Client: What is the target?

Consultant: It is a protein containing a Nudix hydrolase domain, and the sequence may cover only that domain.

Target sequence: MQKYPEPIVGVFIINSKGELFLTKSRRWTDHFVVPGGHIELGEKIEDALRREVREETGLKIENPIFICMWEFINESGFWEKKHMLFLNYLAKATSEKVTLNDEAQSYVWVTPREAVRLPLEKYTKLTLEEYILKKPLVKRYTRPTT

Client: My starting design is a 91-residue minibinder: MSALEEAKEAALELLALASFAKGTDKLEEIKELIKEALKKVDEAGDPDLKELRKQLAEVLKEISEENFDEKRRRGAIVAAKIFNVARKKIQ

Co-folded model of the target and the binder:
């Protein structure tokens, strides 16, 4: 029985080609999401970001930047009723090999333009559309360096 | 557009539909997208897609109303792999 809202980090990981890392999860009713999970008691947010990404994907990240927060209150689209606070971060991938744990069925590296054509989880989609595609600061992470 | 770029695009379309299709009402559309993806993969002729091409063809052969949920999910997984191989080679 849930007693308090739960803080959840989510990481929009961008590679050197400007592609976004997405996973497909049964917990999110077969929608594409970004890696993430609970902040553990006593854990700094940045450590939670790196831990969740490594555990779920094997990827290493650097330079996380906070994007936005969403409030999720017992909405459809998750496998159980939950009150969650989604803390979304943008980060750069510093490794390439992907090794998924059992939480994800598959992954893709997609440009932001390709990503909007996939069945995205609601708040993943809103973050992509409102903050990643539209904001100049976030634009530096999504453009190829070449 | 190159043949490999067309294969990537066909895989993306298949991935999008097969990932979320909930009922057998999408069975024929998924089969048509699989056929299109196989065609574009064949035209690309990339040896790194050979095994994935075989796996996708098996999904097309096996998918039916009785096994729809299992096979559409398998099709989506193979489509994601084709997409990832192709996008890496294009750039």
């Amino acid at each position: 029985m849930q007693k308090y809202p739960e803080p959840i980090v989510g990481v929009f990981i961008i590679n050197s080609k400007g592609e976004l890392f997405l996973t497909k999860s049964r917990r999110w009713t077969d929608h594409f999401v970004v890696p993430g999970g609970h902040i553990e008691l006593g854990e700094k947010i940045e450590d939670a970001l790196r831990r969740e990404v490594r555990e779920e994907t094997g990827l290493k990240i650097e330079n996380p930047i906070f994007i936005c927060m969403w409030e999720f209150i017992n909405e459809s689209g998750f496998w159980e009723k939950k009150h969650m606070l989604f803390l979304n971060y943008l980060a750069k991938a510093t490794s390439e090999k992907v090794t998924l744990n059992d939480e994800a069925q598959s992954y893709v590296w997609v440009t932001p333009r390709e990503a909007v054509r996939l069945p995205l989880e609601k708040y993943t989609k809103l973050t992509l559309e409102e903050y990643i595609l539209k904001k100049p600061l976030v634009k530096r992470y999504t453009r190829p360096t070449t | 557009m190159s043949a490999l770029e067309e294969a990537k695009e066909a895989a993306l379309e298949l991935l999008a539909l097969a990932s979320f299709a909930k009922g057998t009402d999408k069975l024929e559309e998924i089969k048509e997208l699989i056929k299109e993806a196989l065609k574009k993969v064949d035209e690309a002729g990339d040896p790194d897609l050979k095994e994935l091409r075989k796996q996708l063809a098996e999904v097309l052969k096996e998918i039916s109303e009785e096994n729809f949920d299992e096979k559409r999910r398998r099709g989506a997984i193979v489509a994601a792999k084709i997409f990832n191989v192709a996008r890496k080679k294009i750039q």

Where does it sit?

Consultant: Its first and fourth helices lie against the target's strand from Ser106 to Val110 and the nearby Glu114, Arg117, Leu118 and Pro119. The target's Lys17, Glu19, Lys24, Asp30 and Phe32 border the site. None of these binders has been made or tested, so every structure and binding effect is a prediction. Each step is compared with the best design so far, the parent sequence.

Client: The binder's Ser19 touches the target's Lys24, and its Arg87 lies against Trp109 and forms a salt bridge with Glu19. Following S19R/R87P, how does it compare with the parent sequence?

Consultant: It is predicted to bind far worse, with no reliable placement on the target. Proline cannot keep the salt bridge and may distort the fourth helix, while arginine may be repelled by Lys24. The two effects cannot be separated.

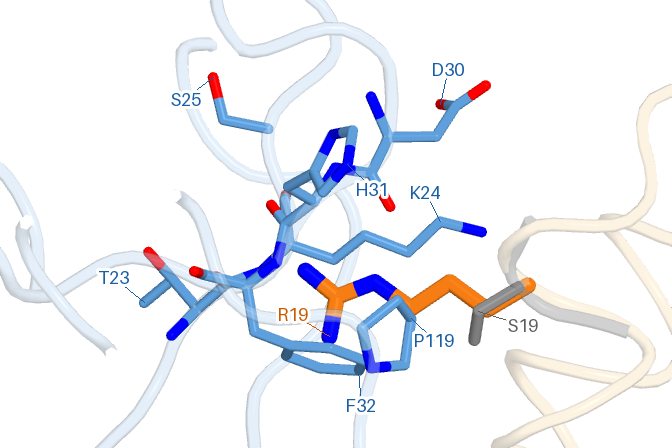
S19R on the earlier pose near Lys24, Asp30 and Phe32, with the old side chain gray, the new one orange and target residues blue. Dashes in these pictures mark polar contacts in a single prediction; the discussion ignores those that don't recur across predictions.

Client: The binder's Ala80 only grazes the target's Ser106, Tyr107 and Val108, and its Gln91 grazes Lys17. Tell me what A80W/Q91W does to affinity.

Consultant: It lowers predicted affinity sharply, and no convincing complex emerges. Tryptophan may be too large for the gap beside the strand, though either substitution could be responsible.

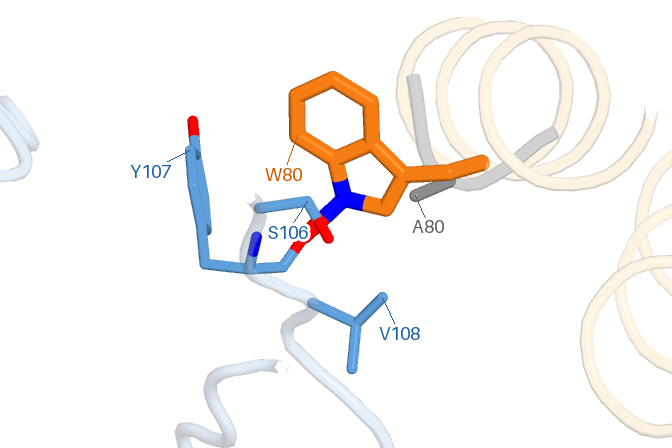
A80W beside the target's Ser106, Tyr107 and Val108.

Client: The binder's Phe83 rests against the target's Val108, Val110 and Glu114. Does F83W represent an improvement in binding?

Consultant: No, it is a large predicted regression, and the binder's position becomes uncertain. The double ring probably needs more room than this patch offers.

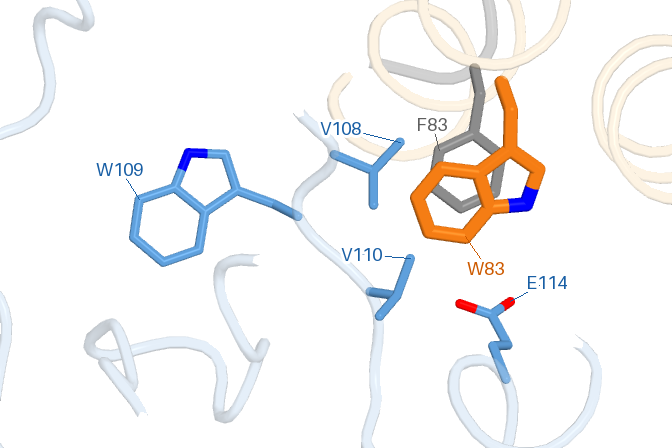
F83W with the target's Val108, Val110 and Glu114.

Client: The binder's Phe20 touches the target's His31 and Pro119. Its Arg73 pairs with Asp30 but also lies against the like-charged Arg26. How does binding compare after F20A/R73E?

Consultant: It is predicted to be far better, so this becomes the parent sequence. Ala20 keeps the Pro119 contact, and Glu73 forms a salt bridge with Arg26, although it now has the like-charged Asp30 nearby. The binder's Ser19 shifts from Lys24 to Pro119, and its Arg72 loses a salt bridge to Asp30. Less bulk at 20 and an acid facing basic residues could both help, but neither is isolated here.

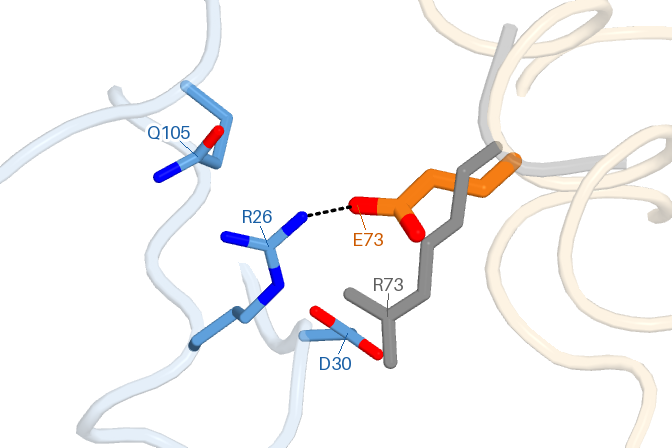
R73E near the target's Arg26, Asp30 and Gln105.

Client: The binder's Asn84 touches the target's Tyr107 and hydrogen-bonds to the backbone of Tyr107 and Trp109. What does N84L do to affinity?

Consultant: It lowers it greatly in the prediction, leaving no dependable pose. Leucine is similar in size but cannot hydrogen-bond through its side chain, so it would likely cover polar backbone groups without satisfying them.

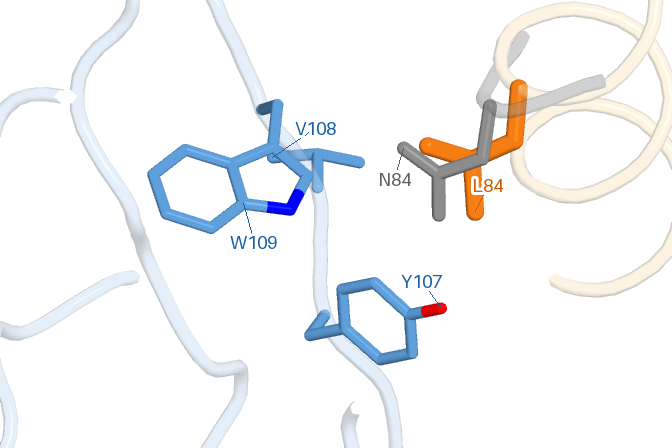
N84L alongside the target's Tyr107, Val108 and Trp109.

Client: Back at the binder's Phe83, which touches the target's Val108, Val110 and Glu114, is F83I an improvement?

Consultant: Yes, a predicted improvement, and it joins F20A/R73E in the parent sequence. Ile83 keeps only the Val108 contact, but the binder's Leu15 and Ala80 now also settle against that valine. A smaller hydrophobic side chain seems to let both helices close around it, which fits the result with tryptophan.

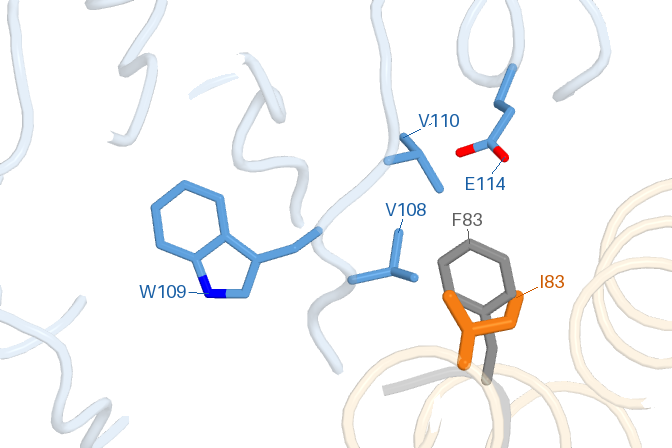
F83I with the target's Val108, Val110 and Glu114.

Client: In this parent sequence, the binder's Ser19 hydrogen-bonds to the target's Lys24 and touches Pro119. How does S19N compare?

Consultant: It is expected to bind worse. The binder adopts a different pose, with Asn19 hydrogen-bonding to the backbone of the target's Ile132 and touching Lys135. Even this modest enlargement may fit poorly in serine's place.

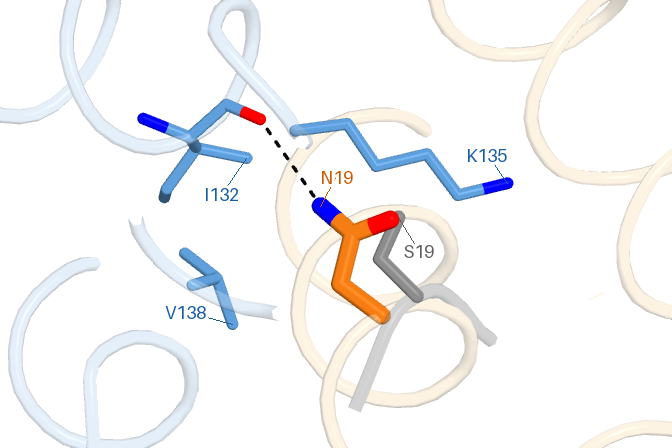
S19N near the target's Ile132, Lys135 and Val138, with the old binder laid onto the new pose.

Client: Starting again from serine, between the target's Lys24 and Pro119, tell me what S19W does to affinity.

Consultant: It lowers computed affinity substantially. Trp19 lies against the target's Lys24 and Phe32, but the hydrogen bond and Pro119 contact are gone, and the binder's Ala80 leaves Val108. The ring plausibly props the interface open.

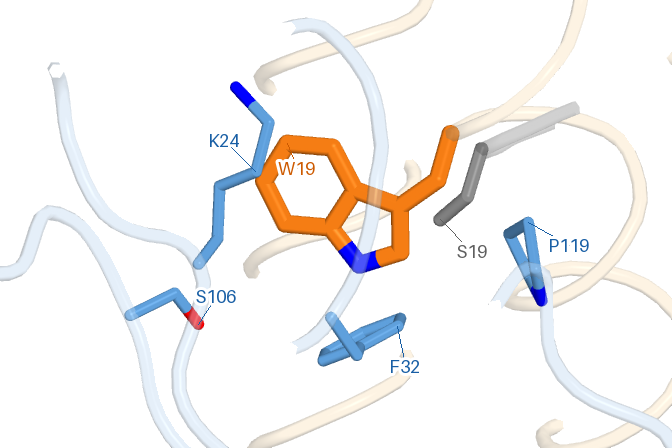
S19W among the target's Lys24, Phe32, Ser106 and Pro119.

Client: The binder's Glu9 forms a salt bridge with the target's Arg117. Its Arg87 pairs with Glu19, touches Trp109 and has a backbone hydrogen bond with Lys17. Does E9K/R87M improve binding?

Consultant: No, the prediction is a large regression. Met87 keeps the backbone bond and still touches Glu19 and Trp109, but has no charge to pair. Lys9 finds no stable partner, and the binder's Leu12 loses Arg117 and Leu118. Losing both salt bridges is the likely cause, though their shares are unknown.

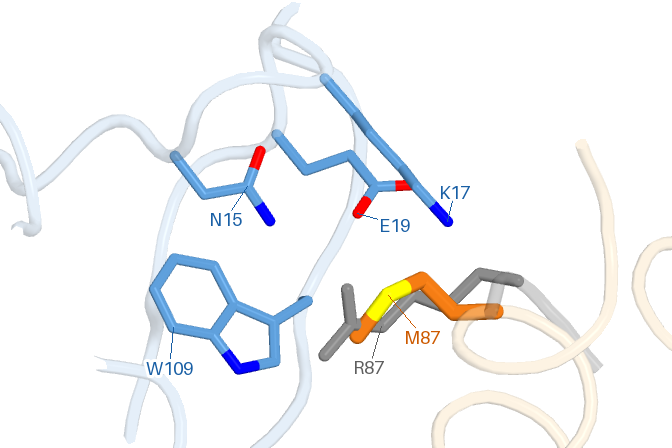
R87M beside the target's Lys17, Glu19 and Trp109.

Client: With the binder's Ser19 still at the target's Lys24 and Pro119, and its Arg87 at Lys17, Glu19 and Trp109, how does S19T/R87P compare?

Consultant: It is predicted to bind far worse, with no trustworthy pose. Proline is again a suspect, as it removes the charge and disfavors a helix. Threonine keeps a hydroxyl, but this pairing cannot show whether it is tolerated.

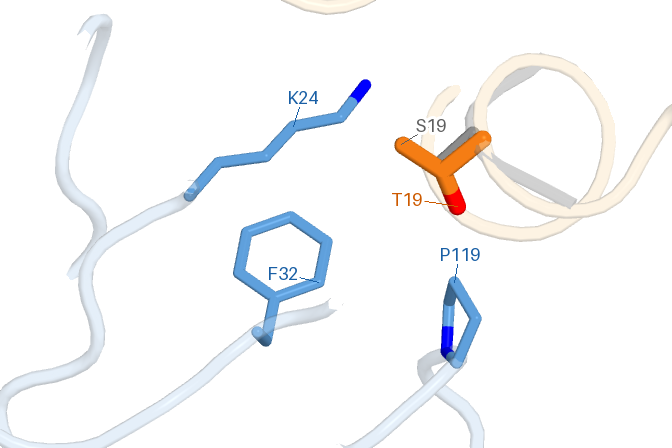
S19T laid onto the earlier pose near the target's Lys24, Phe32 and Pro119.

Client: The binder's Asn84 now touches the target's Val108 as well as Tyr107, and still bonds to the backbone of Tyr107 and Trp109. What does N84I do to affinity?

Consultant: It lowers predicted affinity steeply. Ile84 touches Tyr107 without the hydrogen bonds, and the binder's Leu15, Ala80 and Ile83 all lose Val108. Together with the leucine result, this suggests that the asparagine amide holds the helix in place for the surrounding hydrophobic contacts.

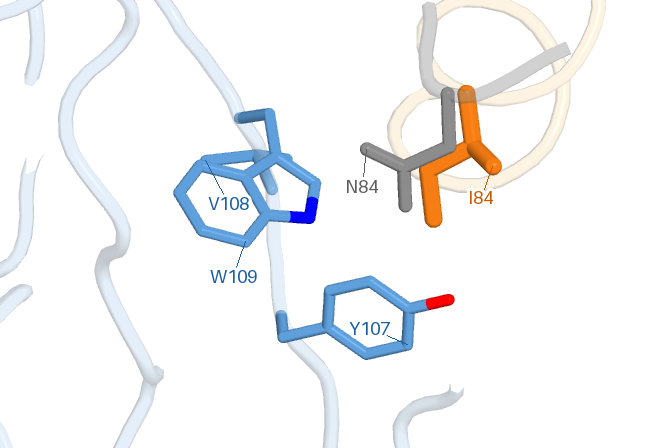
N84I alongside the target's Tyr107, Val108 and Trp109.

Client: Is S19K an improvement, replacing the serine that meets the target's Lys24 and Pro119?

Consultant: No, it is a predicted regression. The pose changes, and Lys19 hydrogen-bonds to the backbone of the target's Ile132, Leu133, Lys135 and Val138, while touching Lys135 and Leu137. Those contacts evidently do not compensate. Like asparagine and tryptophan, lysine may be too large for the original spot, and its charge would also oppose Lys24.

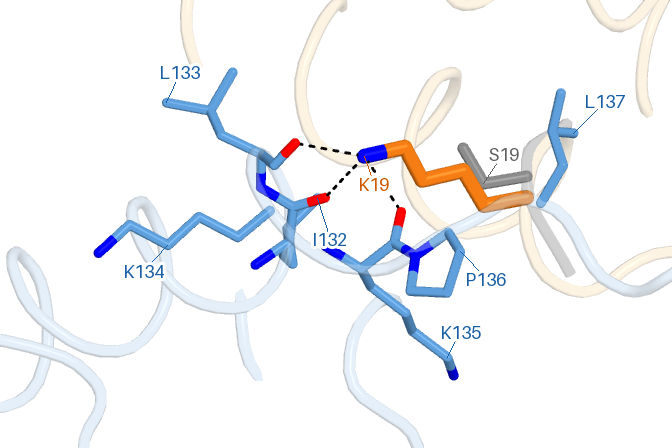
S19K near the target's Ile132, Leu133, Lys135 and Leu137, with the old binder laid onto the new pose.

Client: In the current parent sequence, the binder's Glu73 makes its salt bridge with the target's Lys24. Following E73A, how does binding compare?

Consultant: It is predicted to be far worse, and Ala73 has no lasting contact with the target. This isolates the glutamate and suggests that its charge matters beside Lys24 and Arg26. It does not tell us what F20A contributes.

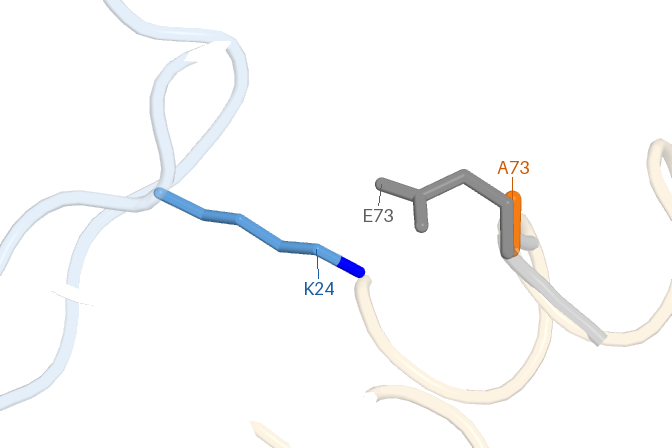
E73A opposite the target's Lys24.

Client: The binder's Ala16 just brushes the target's Arg117, Leu118 and Pro119, while its Asn84 is bonded to the strand at Tyr107 and Trp109. Tell me what A16I/N84G does to affinity.

Consultant: It lowers modelled affinity greatly. Ile16 touches Arg117, but Gly84 has no steady partner. The binder's Leu12 loses Arg117 and Leu118, its Leu15 loses Val108, and its Glu9 approaches the like-charged Glu114. Removing the amide fits the other results at 84, although isoleucine may also displace the first helix.

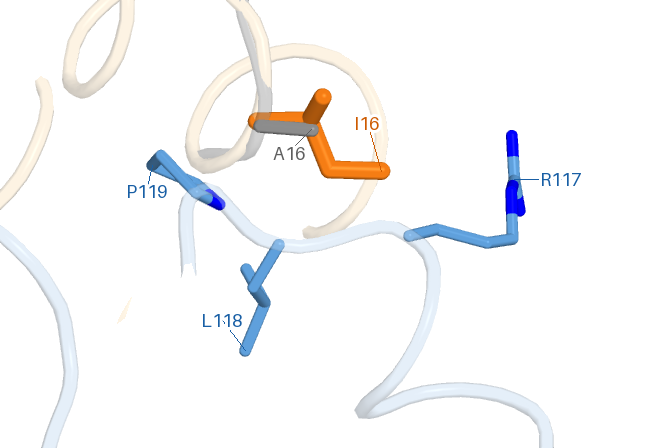
A16I beside the target's Arg117, Leu118 and Pro119.

Client: The binder's Ala80 and Ile83 both rest against the target's Val108. Does A80R/I83F represent an improvement?

Consultant: No, it is a large predicted regression. In a different pose, Arg80 touches the target's Leu133 and hydrogen-bonds to its backbone, while Phe83 meets Glu129 and Leu133. Phenylalanine at 83 is compatible with the original site in earlier designs, so crowding by arginine may drive the move, but it is not isolated.

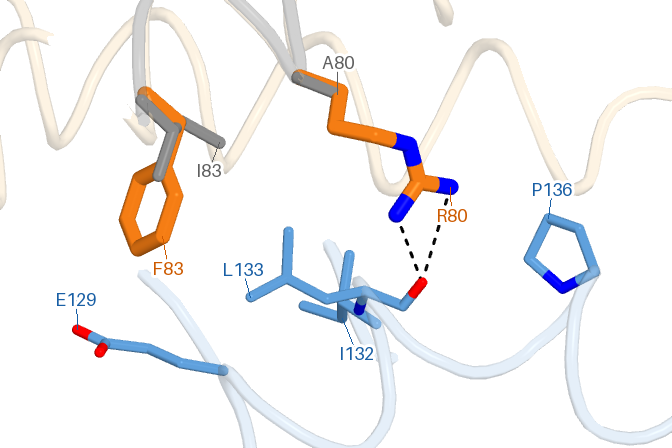
A80R/I83F near the target's Glu129, Ile132 and Leu133, with the old binder laid onto the new pose.

Client: The binder's Arg87 pairs with the target's Glu19 and contacts Lys17 and Trp109. How does R87E compare with the parent sequence?

Consultant: It is expected to bind far worse, and no credible pose remains. The reversal probably turns attraction to Glu19 into repulsion. Every variant lacking this arginine fares poorly, and this one changes nothing else.

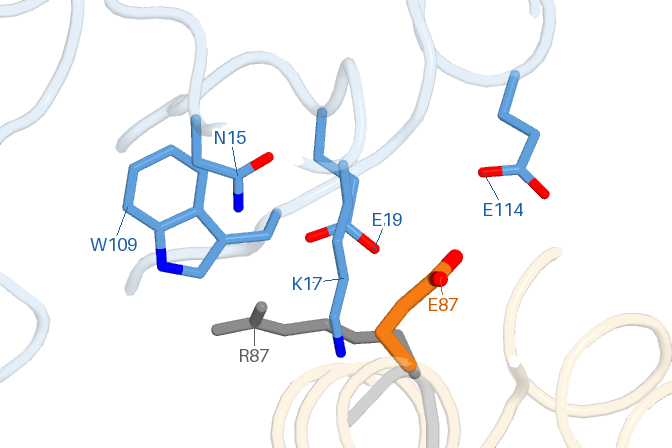
R87E near the target's Lys17, Glu19 and Trp109.

Client: Which design is best overall?

Consultant: The one carrying F20A/R73E/F83I. It is predicted to bind far better than the start, with a confidently modelled interface.

Final sequence: MSALEEAKEAALELLALASAAKGTDKLEEIKELIKEALKKVDEAGDPDLKELRKQLAEVLKEISEENFDEKRERGAIVAAKIINVARKKIQ

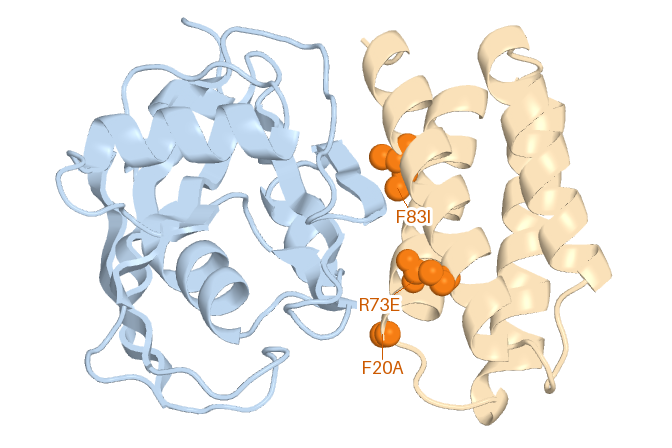
The final complex, with the target pale blue, the binder pale orange and side chains that differ from the start as orange spheres.

Client: So what does this target want from a binder?

Consultant: The predictions favor a close hydrophobic fit around the target's Val108, made by the binder's Leu15, Ala80 and Ile83, with Leu12 and Leu15 covering Leu118. Position 83 does better with isoleucine than with either aromatic residue tried. Beside it, Asn84 supplies an amide for the backbone of Tyr107 and Trp109. Near the target's Pro119, small residues are favored: serine at 19 and alanine at 20, though the alanine is never assessed alone.

Around that core, they favor complementary charges, especially the binder's Glu73 toward Lys24 and its Arg87 toward Glu19. Its Lys8 and Glu9 also pair with Glu114 and Arg117, with less direct evidence of their importance.

They argue against larger residues at 19, tryptophan at 83, nonpolar replacements at 84, and removing the acid at 73 or reversing the charge at 87. Bulk at 80 and proline at 87 also look unfavorable, although both appear only alongside other substitutions.